Mutations in a minibinder against a Streptococcaceae DNA-binding protein

The target, a DNA-binding protein from Streptococcaceae or possibly one domain of it: MEENYKDKRGISELFDVPIKTLNNDLTEMRRTEFNVYILRPSHKRVYINVEGYKAFIEYKKQLRESTI

The starting binder, 94 residues long: NNGDDASASSLNDIAKVASHLFKAIRPIIRALKKSRKAAEKEIEKVLKAMEKDGVSKKSLKLARKLGKLILDQPGASVKEIISLLLSAVRKYLQ

The predicted pose of the binder on its target:
Amino acid sequence: MEENYKDKRGISELFDVPIKTLNNDLTEMRRTEFNVYILRPSHKRVYINVEGYKAFIEYKKQLRESTI
Amino acid sequence: NNGDDASASSLNDIAKVASHLFKAIRPIIRALKKSRKAAEKEIEKVLKAMEKDGVSKKSLKLARKLGKLILDQPGASVKEIISLLLSAVRKYLQ
């Protein structure tokens, strides 16, 4: 469903995260099992699954809380 | 396709399952310290939350297996359980 995918601005607005932070998150996601949630139909167009990014944020939150 | 069960809705379901389980790791471990039965009740609460979130019955079967997998990791840290869940999700996505 198209509503489950948003471009970078859509994700930035929905989750209230800066684009710079989102770019870092996407780079990290590409190196993990979360890569499947990044849709790249062309070099200039990137769409991110809303539920996938939500799961990635929660993953990072839990990792942060598990370290000192 | 991205695996036997991989479809657009299947990917969303997996993301929802993962998100709910990540949030529930500490509550499940806390309950497990009391008893296995308490931890199983916590898992059922998480599954009900997933169902309300629109997770399909097929994906709830996977989620239950993953929840029970957490119970079979005595002494595992949160970090180790996160790694286990990601590894399990990867197998499902392939």

The site was mostly helical, running from target E33 to Y37 and from E51 to S66, with loop residues N4 and N49 alongside. It offered aromatic surfaces at F34, Y37 and Y59 and acidic side chains at E33, E51, E58 and E65. The binder met it with helices 1 and 4.

All structures and binding changes here were computed, and none was measured in the lab. Each design was made from, and compared with, the parent sequence, meaning the best one up to that point. Mutated positions are always the binder's.

Design 1. I14->T/A15->Q was predicted to reduce binding sharply. Both positions lay in helix 1, where I14 had only grazed target Y37, while A15 had sat against target Y37 and E51 and made a backbone hydrogen bond with Y37. The mutant could not be placed reliably on the target. Glutamine may have been too long for the snug space at 15, although the threonine could also have contributed. The parent sequence was kept.

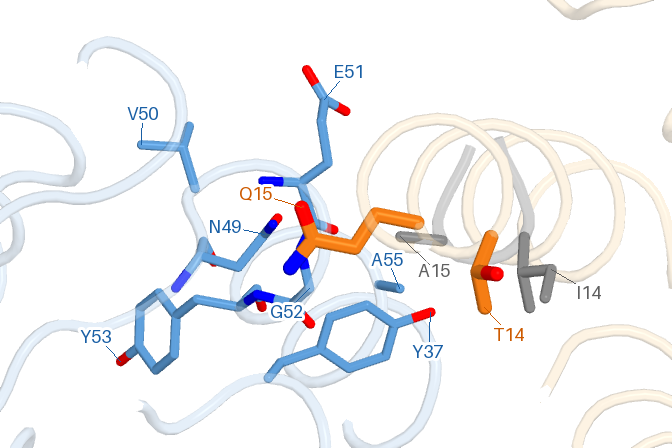
I14->T/A15->Q laid onto the parent's pose near target Y37, E51 and A55, with old side chains in gray, new ones in orange and target residues in blue. Each close-up shows one of several predicted models, with close polar atoms joined by dashes; the text follows the consensus of the predictions, so the two can differ.

Design 2. For F22->Y/R26->Y, the prediction was a large setback. In helix 1, F22 had rested against target F34, E58 and Y59; tyrosine kept the last two but lost F34. Y26 hydrogen-bonded to the backbone of target E65 and S66 but gave up arginine's salt bridge with E65. Binder L86 gained a contact with target E33. The lost charge pair, an awkwardly placed hydroxyl at 22, or both could explain the result, and neither mutation was retained.

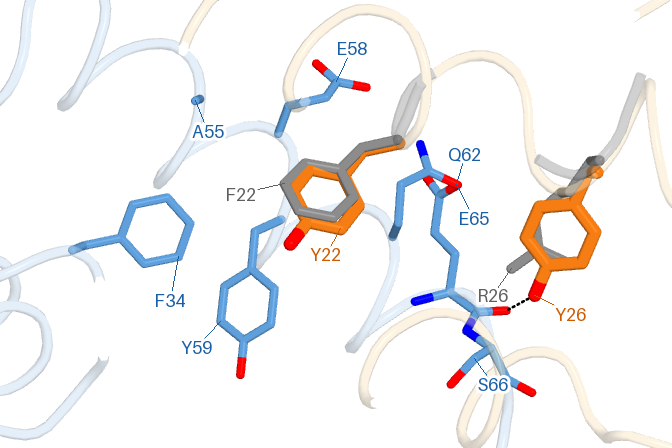
F22->Y/R26->Y beside target F34, E58, Y59, E65 and S66.

Design 3. Swapping in A15->W/S19->N was expected to leave a much weaker binder. The small original residues, a turn apart on helix 1, had lain close to the target, A15 at Y37 and E51 and S19 at A55. No dependable complex emerged with the larger pair. As in design 1, crowding at 15 was a plausible cause, but it could not be separated from the second mutation. The pair was dropped.

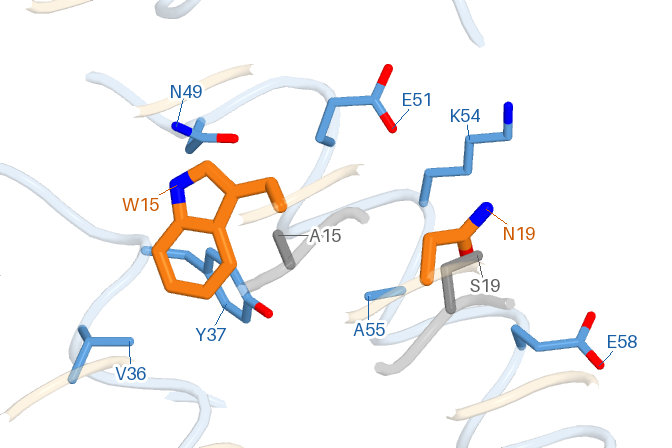
A15->W/S19->N with target Y37, E51, K54 and A55.

Design 4. F22->T was predicted to reduce binding greatly. Threonine is short, polar and branched near the backbone, so it could hardly cover the surface that phenylalanine had spanned across target F34, E58 and Y59. This mutation alone left the binding pose uncertain, which suggested that the ring was an anchor for helix 1. F22 stayed.

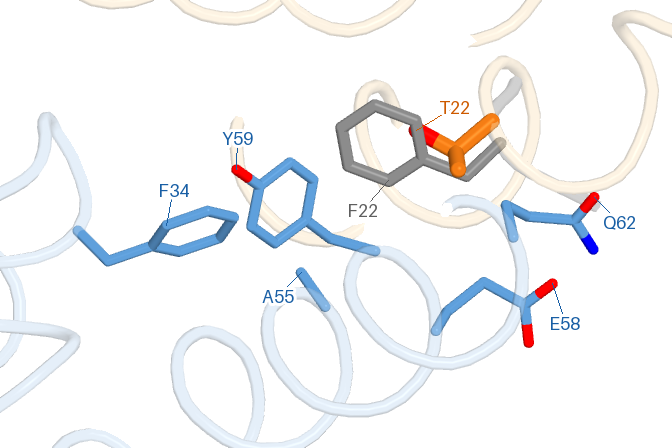
F22->T facing target F34, E58 and Y59.

Design 5. A15->G/K23->L amounted to a predicted setback. Glycine preserved the backbone hydrogen bond with target Y37 but lost alanine's close fit against Y37 and E51. Farther along helix 1, leucine still touched target E58, though without lysine's complementary charge. A new hydrogen bond from binder S19 to the backbone of target A55 did not make up the difference. Either mutation may have been responsible, and glycine also tends to destabilize helices. Both were discarded.

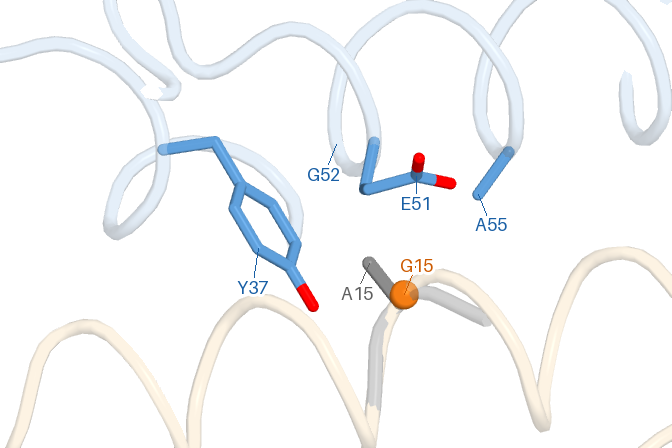
A15->G next to target Y37, E51, G52 and A55.

Design 6. With I14->W/S19->K swapped in, the binder was expected to hold the target about as well as before. Tryptophan turned a marginal contact with target Y37 into a fuller one, and lysine reached target E58 as well as A55. Meanwhile binder L93, in helix 4, lost target V36. Gains and losses may have cancelled. There appeared to be room for large side chains at both positions, but the parent sequence was unchanged.

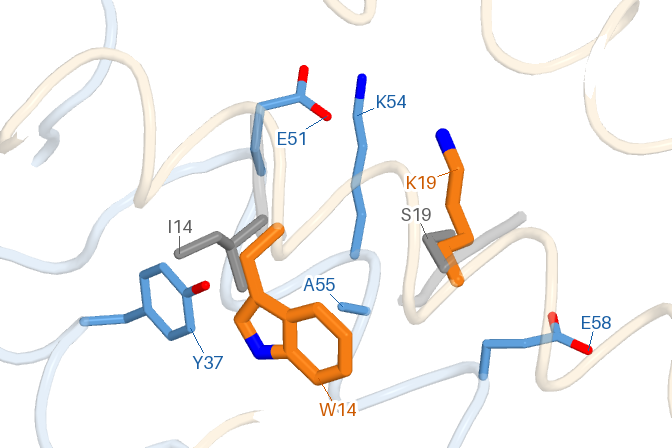
I14->W/S19->K near target Y37, A55 and E58.

Design 7. The prediction for K23->L/R26->L was greatly reduced binding. K23 had lain against target E58, and R26 had formed a salt bridge and a hydrogen bond with target E65. With two leucines facing these acids, the model found no trustworthy arrangement. L23 had been compatible with a bound pose in design 5, so the loss of R26, or of both positive charges together, seemed the likelier cause. Neither leucine was kept.

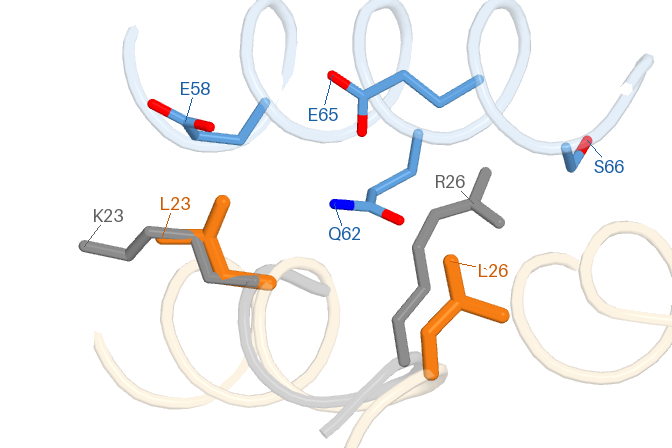
K23->L/R26->L opposite target E58, Q62 and E65.

Design 8. S19->Y came out as a predicted improvement. Serine had touched only target A55, whereas tyrosine extended across K54, A55 and E58. A broad ring can lie over an alanine and the hydrocarbon stems of neighboring charged residues, and this added coverage probably accounted for the gain. No other mutation was involved. This design became the parent sequence.

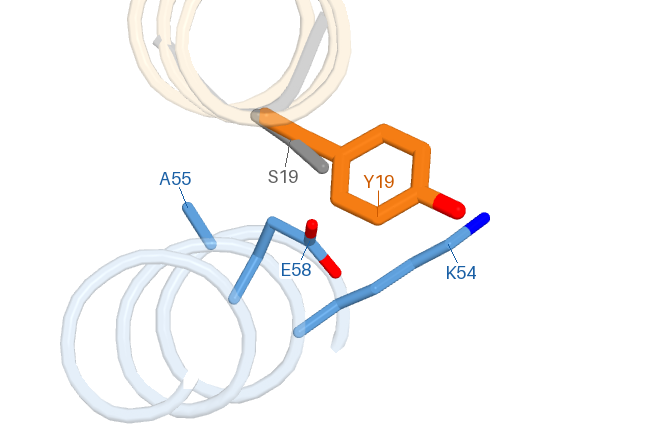
S19->Y against target K54, A55 and E58.

Design 9. Swapping in K79->R was expected to leave an equally good binder. In the parent sequence, this helix 4 lysine only brushed target S66, and arginine settled against target L63. The exchange preserved the charge, and the added contact apparently mattered little. Lysine was retained.

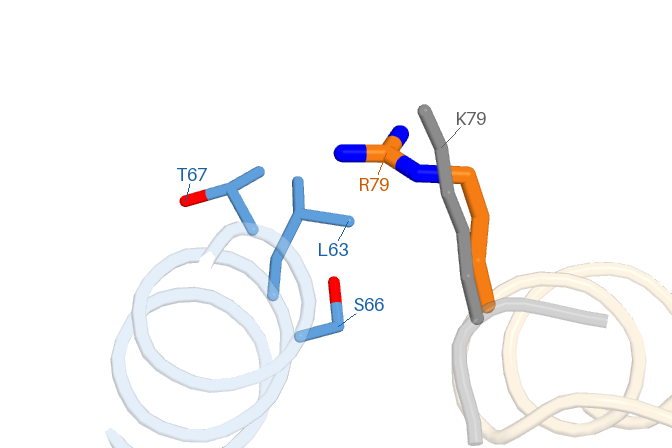
K79->R near target L63 and S66.

Design 10. L11->Q/K23->N was predicted to reduce binding. Near the start of helix 1, glutamine kept the backbone hydrogen bond with target Y37 but lost leucine's nonpolar contacts with V36 and Y37. Asparagine stayed against target E58 and added a hydrogen bond to it, at the cost of a positive charge. The lost hydrophobic contact or the lost charge could each have outweighed that bond. The pair was not carried forward.

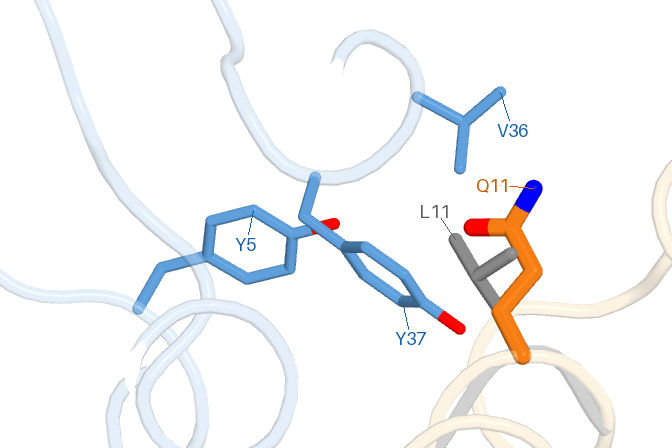
L11->Q beside target V36 and Y37.

Design 11. For K16->A, the computed result was a setback. Lysine had run from helix 1 along target E51, which alanine scarcely reached. Binder D53, in helix 2, was no longer close to the like-charged E51, yet any relief from repulsion was insufficient. Lysine's length, and perhaps its charge, appeared to suit this acidic spot, so it stayed.

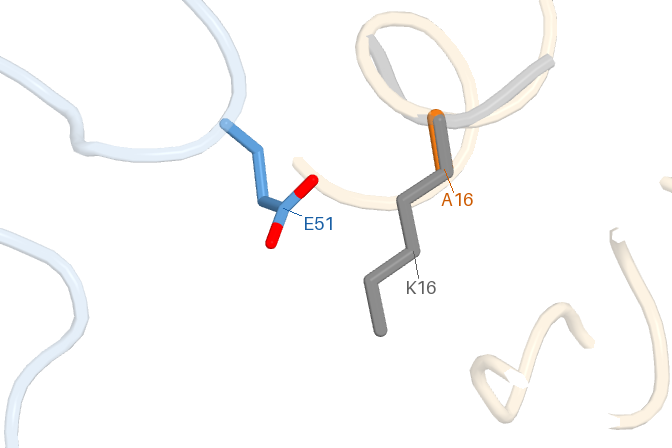
K16->A opposite target E51.

Design 12. Introducing L11->Y/K16->Y was expected to give a weaker binder. Y11 preserved leucine's contacts with target V36 and Y37, including the backbone hydrogen bond, but Y16 made only slight contact with target E51. Binder I25 picked up target Q62, and binder D53 again lost its proximity to E51. The resemblance to design 11 pointed toward position 16, though a cost from Y11 could not be excluded. Both mutations were set aside.

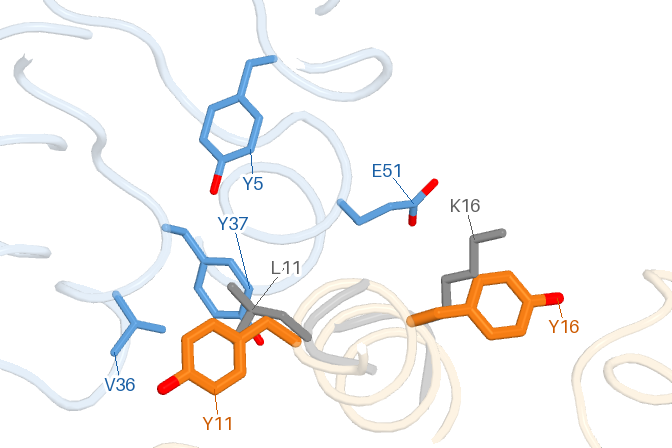
L11->Y/K16->Y with target V36, Y37 and E51.

Design 13. The prediction for F22->I was reduced binding. Isoleucine held target E58 and Y59 and added Q62, but did not reach F34. Elsewhere, binder L11 lost target V36 and its backbone hydrogen bond with Y37, and binder I82 lost target Q62. Hydrophobic character alone seemed insufficient, and the flat ring may have helped seat the whole helix. F22 was kept.

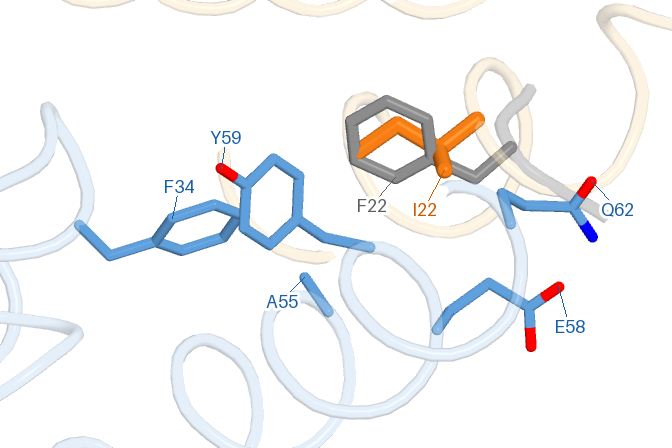
F22->I among target F34, E58, Y59 and Q62.

Design 14. F22->I/R26->K was a setback in the predictions. I22 again traded target F34 for Q62. In the parent sequence, R26 had hydrogen-bonded to target Q62 and formed a salt bridge with E65; lysine made only a hydrogen bond to the E65 backbone. Helix 4 also loosened, with V78 losing target S66 and I82 losing Q62 and L63. Since F22->I had been unfavorable alone, this said little about lysine. The parent sequence stood.

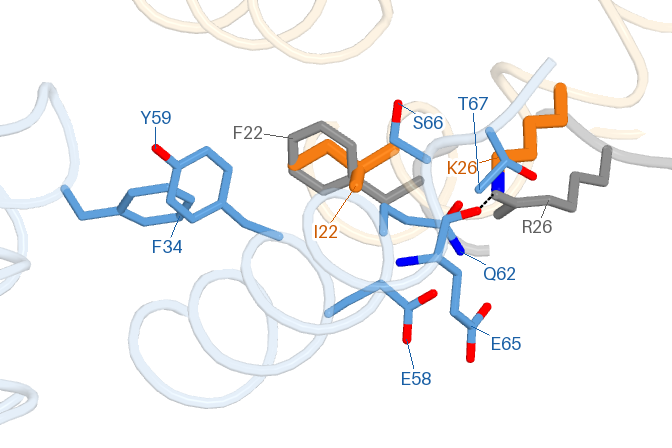
F22->I/R26->K near target F34, Y59, Q62 and E65.

Design 15. Swapping in L86->E/R90->Q was expected to leave a weaker binder. On helix 4, glutamate kept leucine's neighbors, target F34 and Y59, and added contact with E33, including a hydrogen bond to its backbone. Glutamine still touched target E33 but could not replace arginine's salt bridge. The pair thus put an acid against aromatic rings and near another acid while removing a positive charge, and either change could have been costly. Neither was adopted.

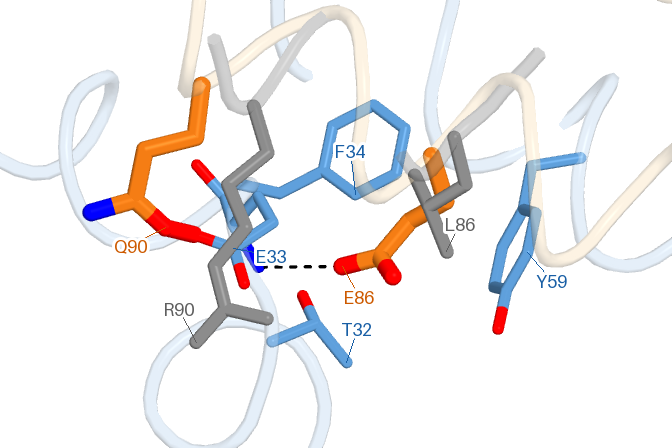
L86->E/R90->Q facing target E33, F34 and Y59.

Design 16. R26->K/I29->V was predicted to enhance binding. Here lysine preserved the salt bridge with target E65, though it lost arginine's hydrogen bond to Q62. Position 29, also in helix 1, had no consistent target contact before or after. Binder N12 gained a hydrogen bond to target N4 and binder I25 met target Q62, while binder L11 lost target V36. Helix 1 may have settled a little differently, but the contacts did not clearly explain the gain or assign it to one mutation. Both entered the parent sequence.

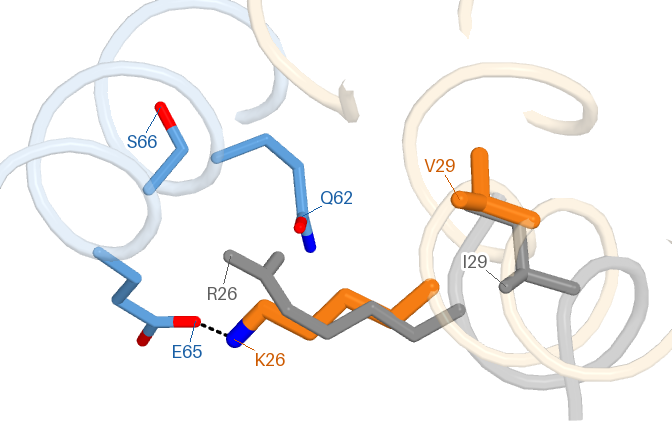
R26->K/I29->V near target Q62, E65 and S66.

Design 17. K33->R/K68->E amounted to a neutral change in predicted binding. Neither binder position, 33 in helix 1 or 68 in helix 3, made a lasting contact with the target in either form, which probably explained why even a charge reversal was tolerated. The hydrogen bond between binder N12 and target N4 disappeared without evident cost. The mutations were not kept.

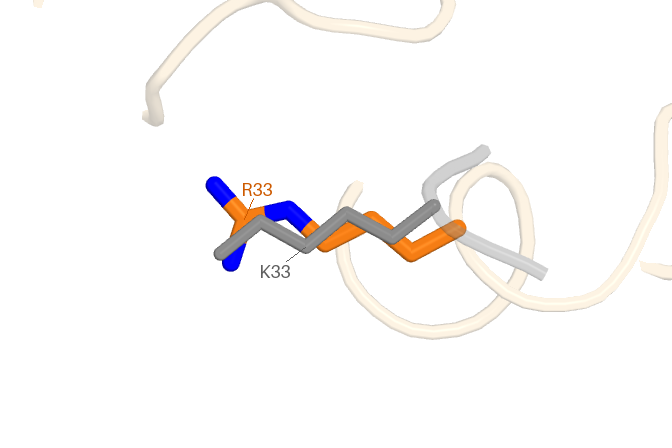
K33->R, with no target residue close enough to be drawn.

Design 18. With I14->V/Y19->V swapped in, the binder was expected to be weaker. V14, like isoleucine, only skimmed target Y37. V19 kept target K54 and A55 but fell short of E58. Binder N12 lost target N4 and N49 and moved against E51, while binder K26 gained a hydrogen bond to the target E65 backbone and binder L86 touched target E33. Losing the ring was the likelier cause, given design 8, although the mutations were not separated. Both were dropped.

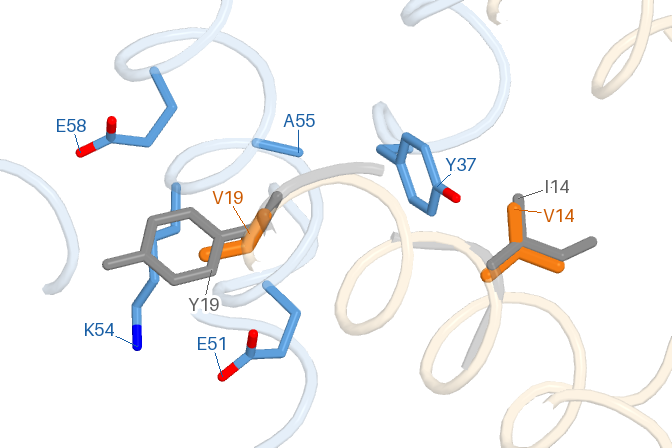
I14->V/Y19->V with target Y37, K54, A55 and E58.

The best sequence overall was design 16, which carried S19->Y/R26->K/I29->V. Its predicted binding was far better than that of the starting binder, and its interface was modelled with confidence.

The final sequence: NNGDDASASSLNDIAKVAYHLFKAIKPIVRALKKSRKAAEKEIEKVLKAMEKDGVSKKSLKLARKLGKLILDQPGASVKEIISLLLSAVRKYLQ

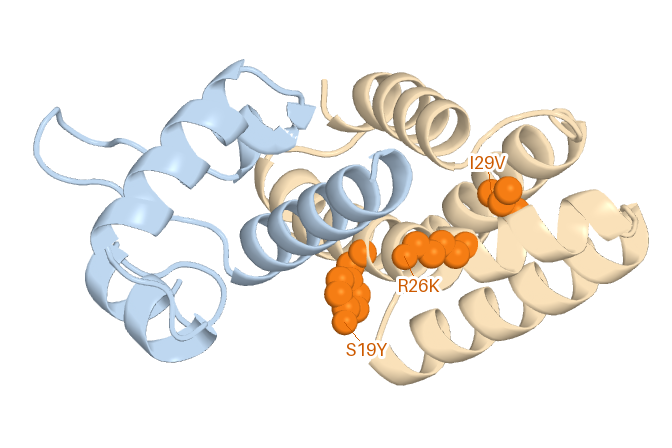
The whole final complex, with the target in pale blue, the binder in pale orange and side chains that differ from the start as orange spheres.

For this target, the predictions favored two aromatic residues on binder helix 1: tyrosine at 19, across target K54, A55 and E58, and phenylalanine at 22, against target E58 and Y59. Both were supported by single mutations. F22 no longer contacted target F34 in the final model, so its value probably did not rest on that contact alone. Nearer the start of the helix, paired mutations suggested keeping alanine at 15 and leucine at 11, both against target Y37. On helix 4, nonpolar I82 and L86 covered target F34, Y59 and L63, though I82 was never varied and L86 only in a pair.

Around these contacts, the predictions favored positive side chains facing the target's acids: binder K16 at E51, K23 at E58, lysine or arginine at 26 toward E65, and R90 at E33. Only K16 had its charge removed in isolation. Binder positions 14, 33, 68 and 79 appeared more tolerant. The changes to avoid, on these predictions, were replacing F22, shrinking Y19, putting glycine or a large residue at 15, placing an acid at 86, and removing the positive charges that faced the target's glutamates.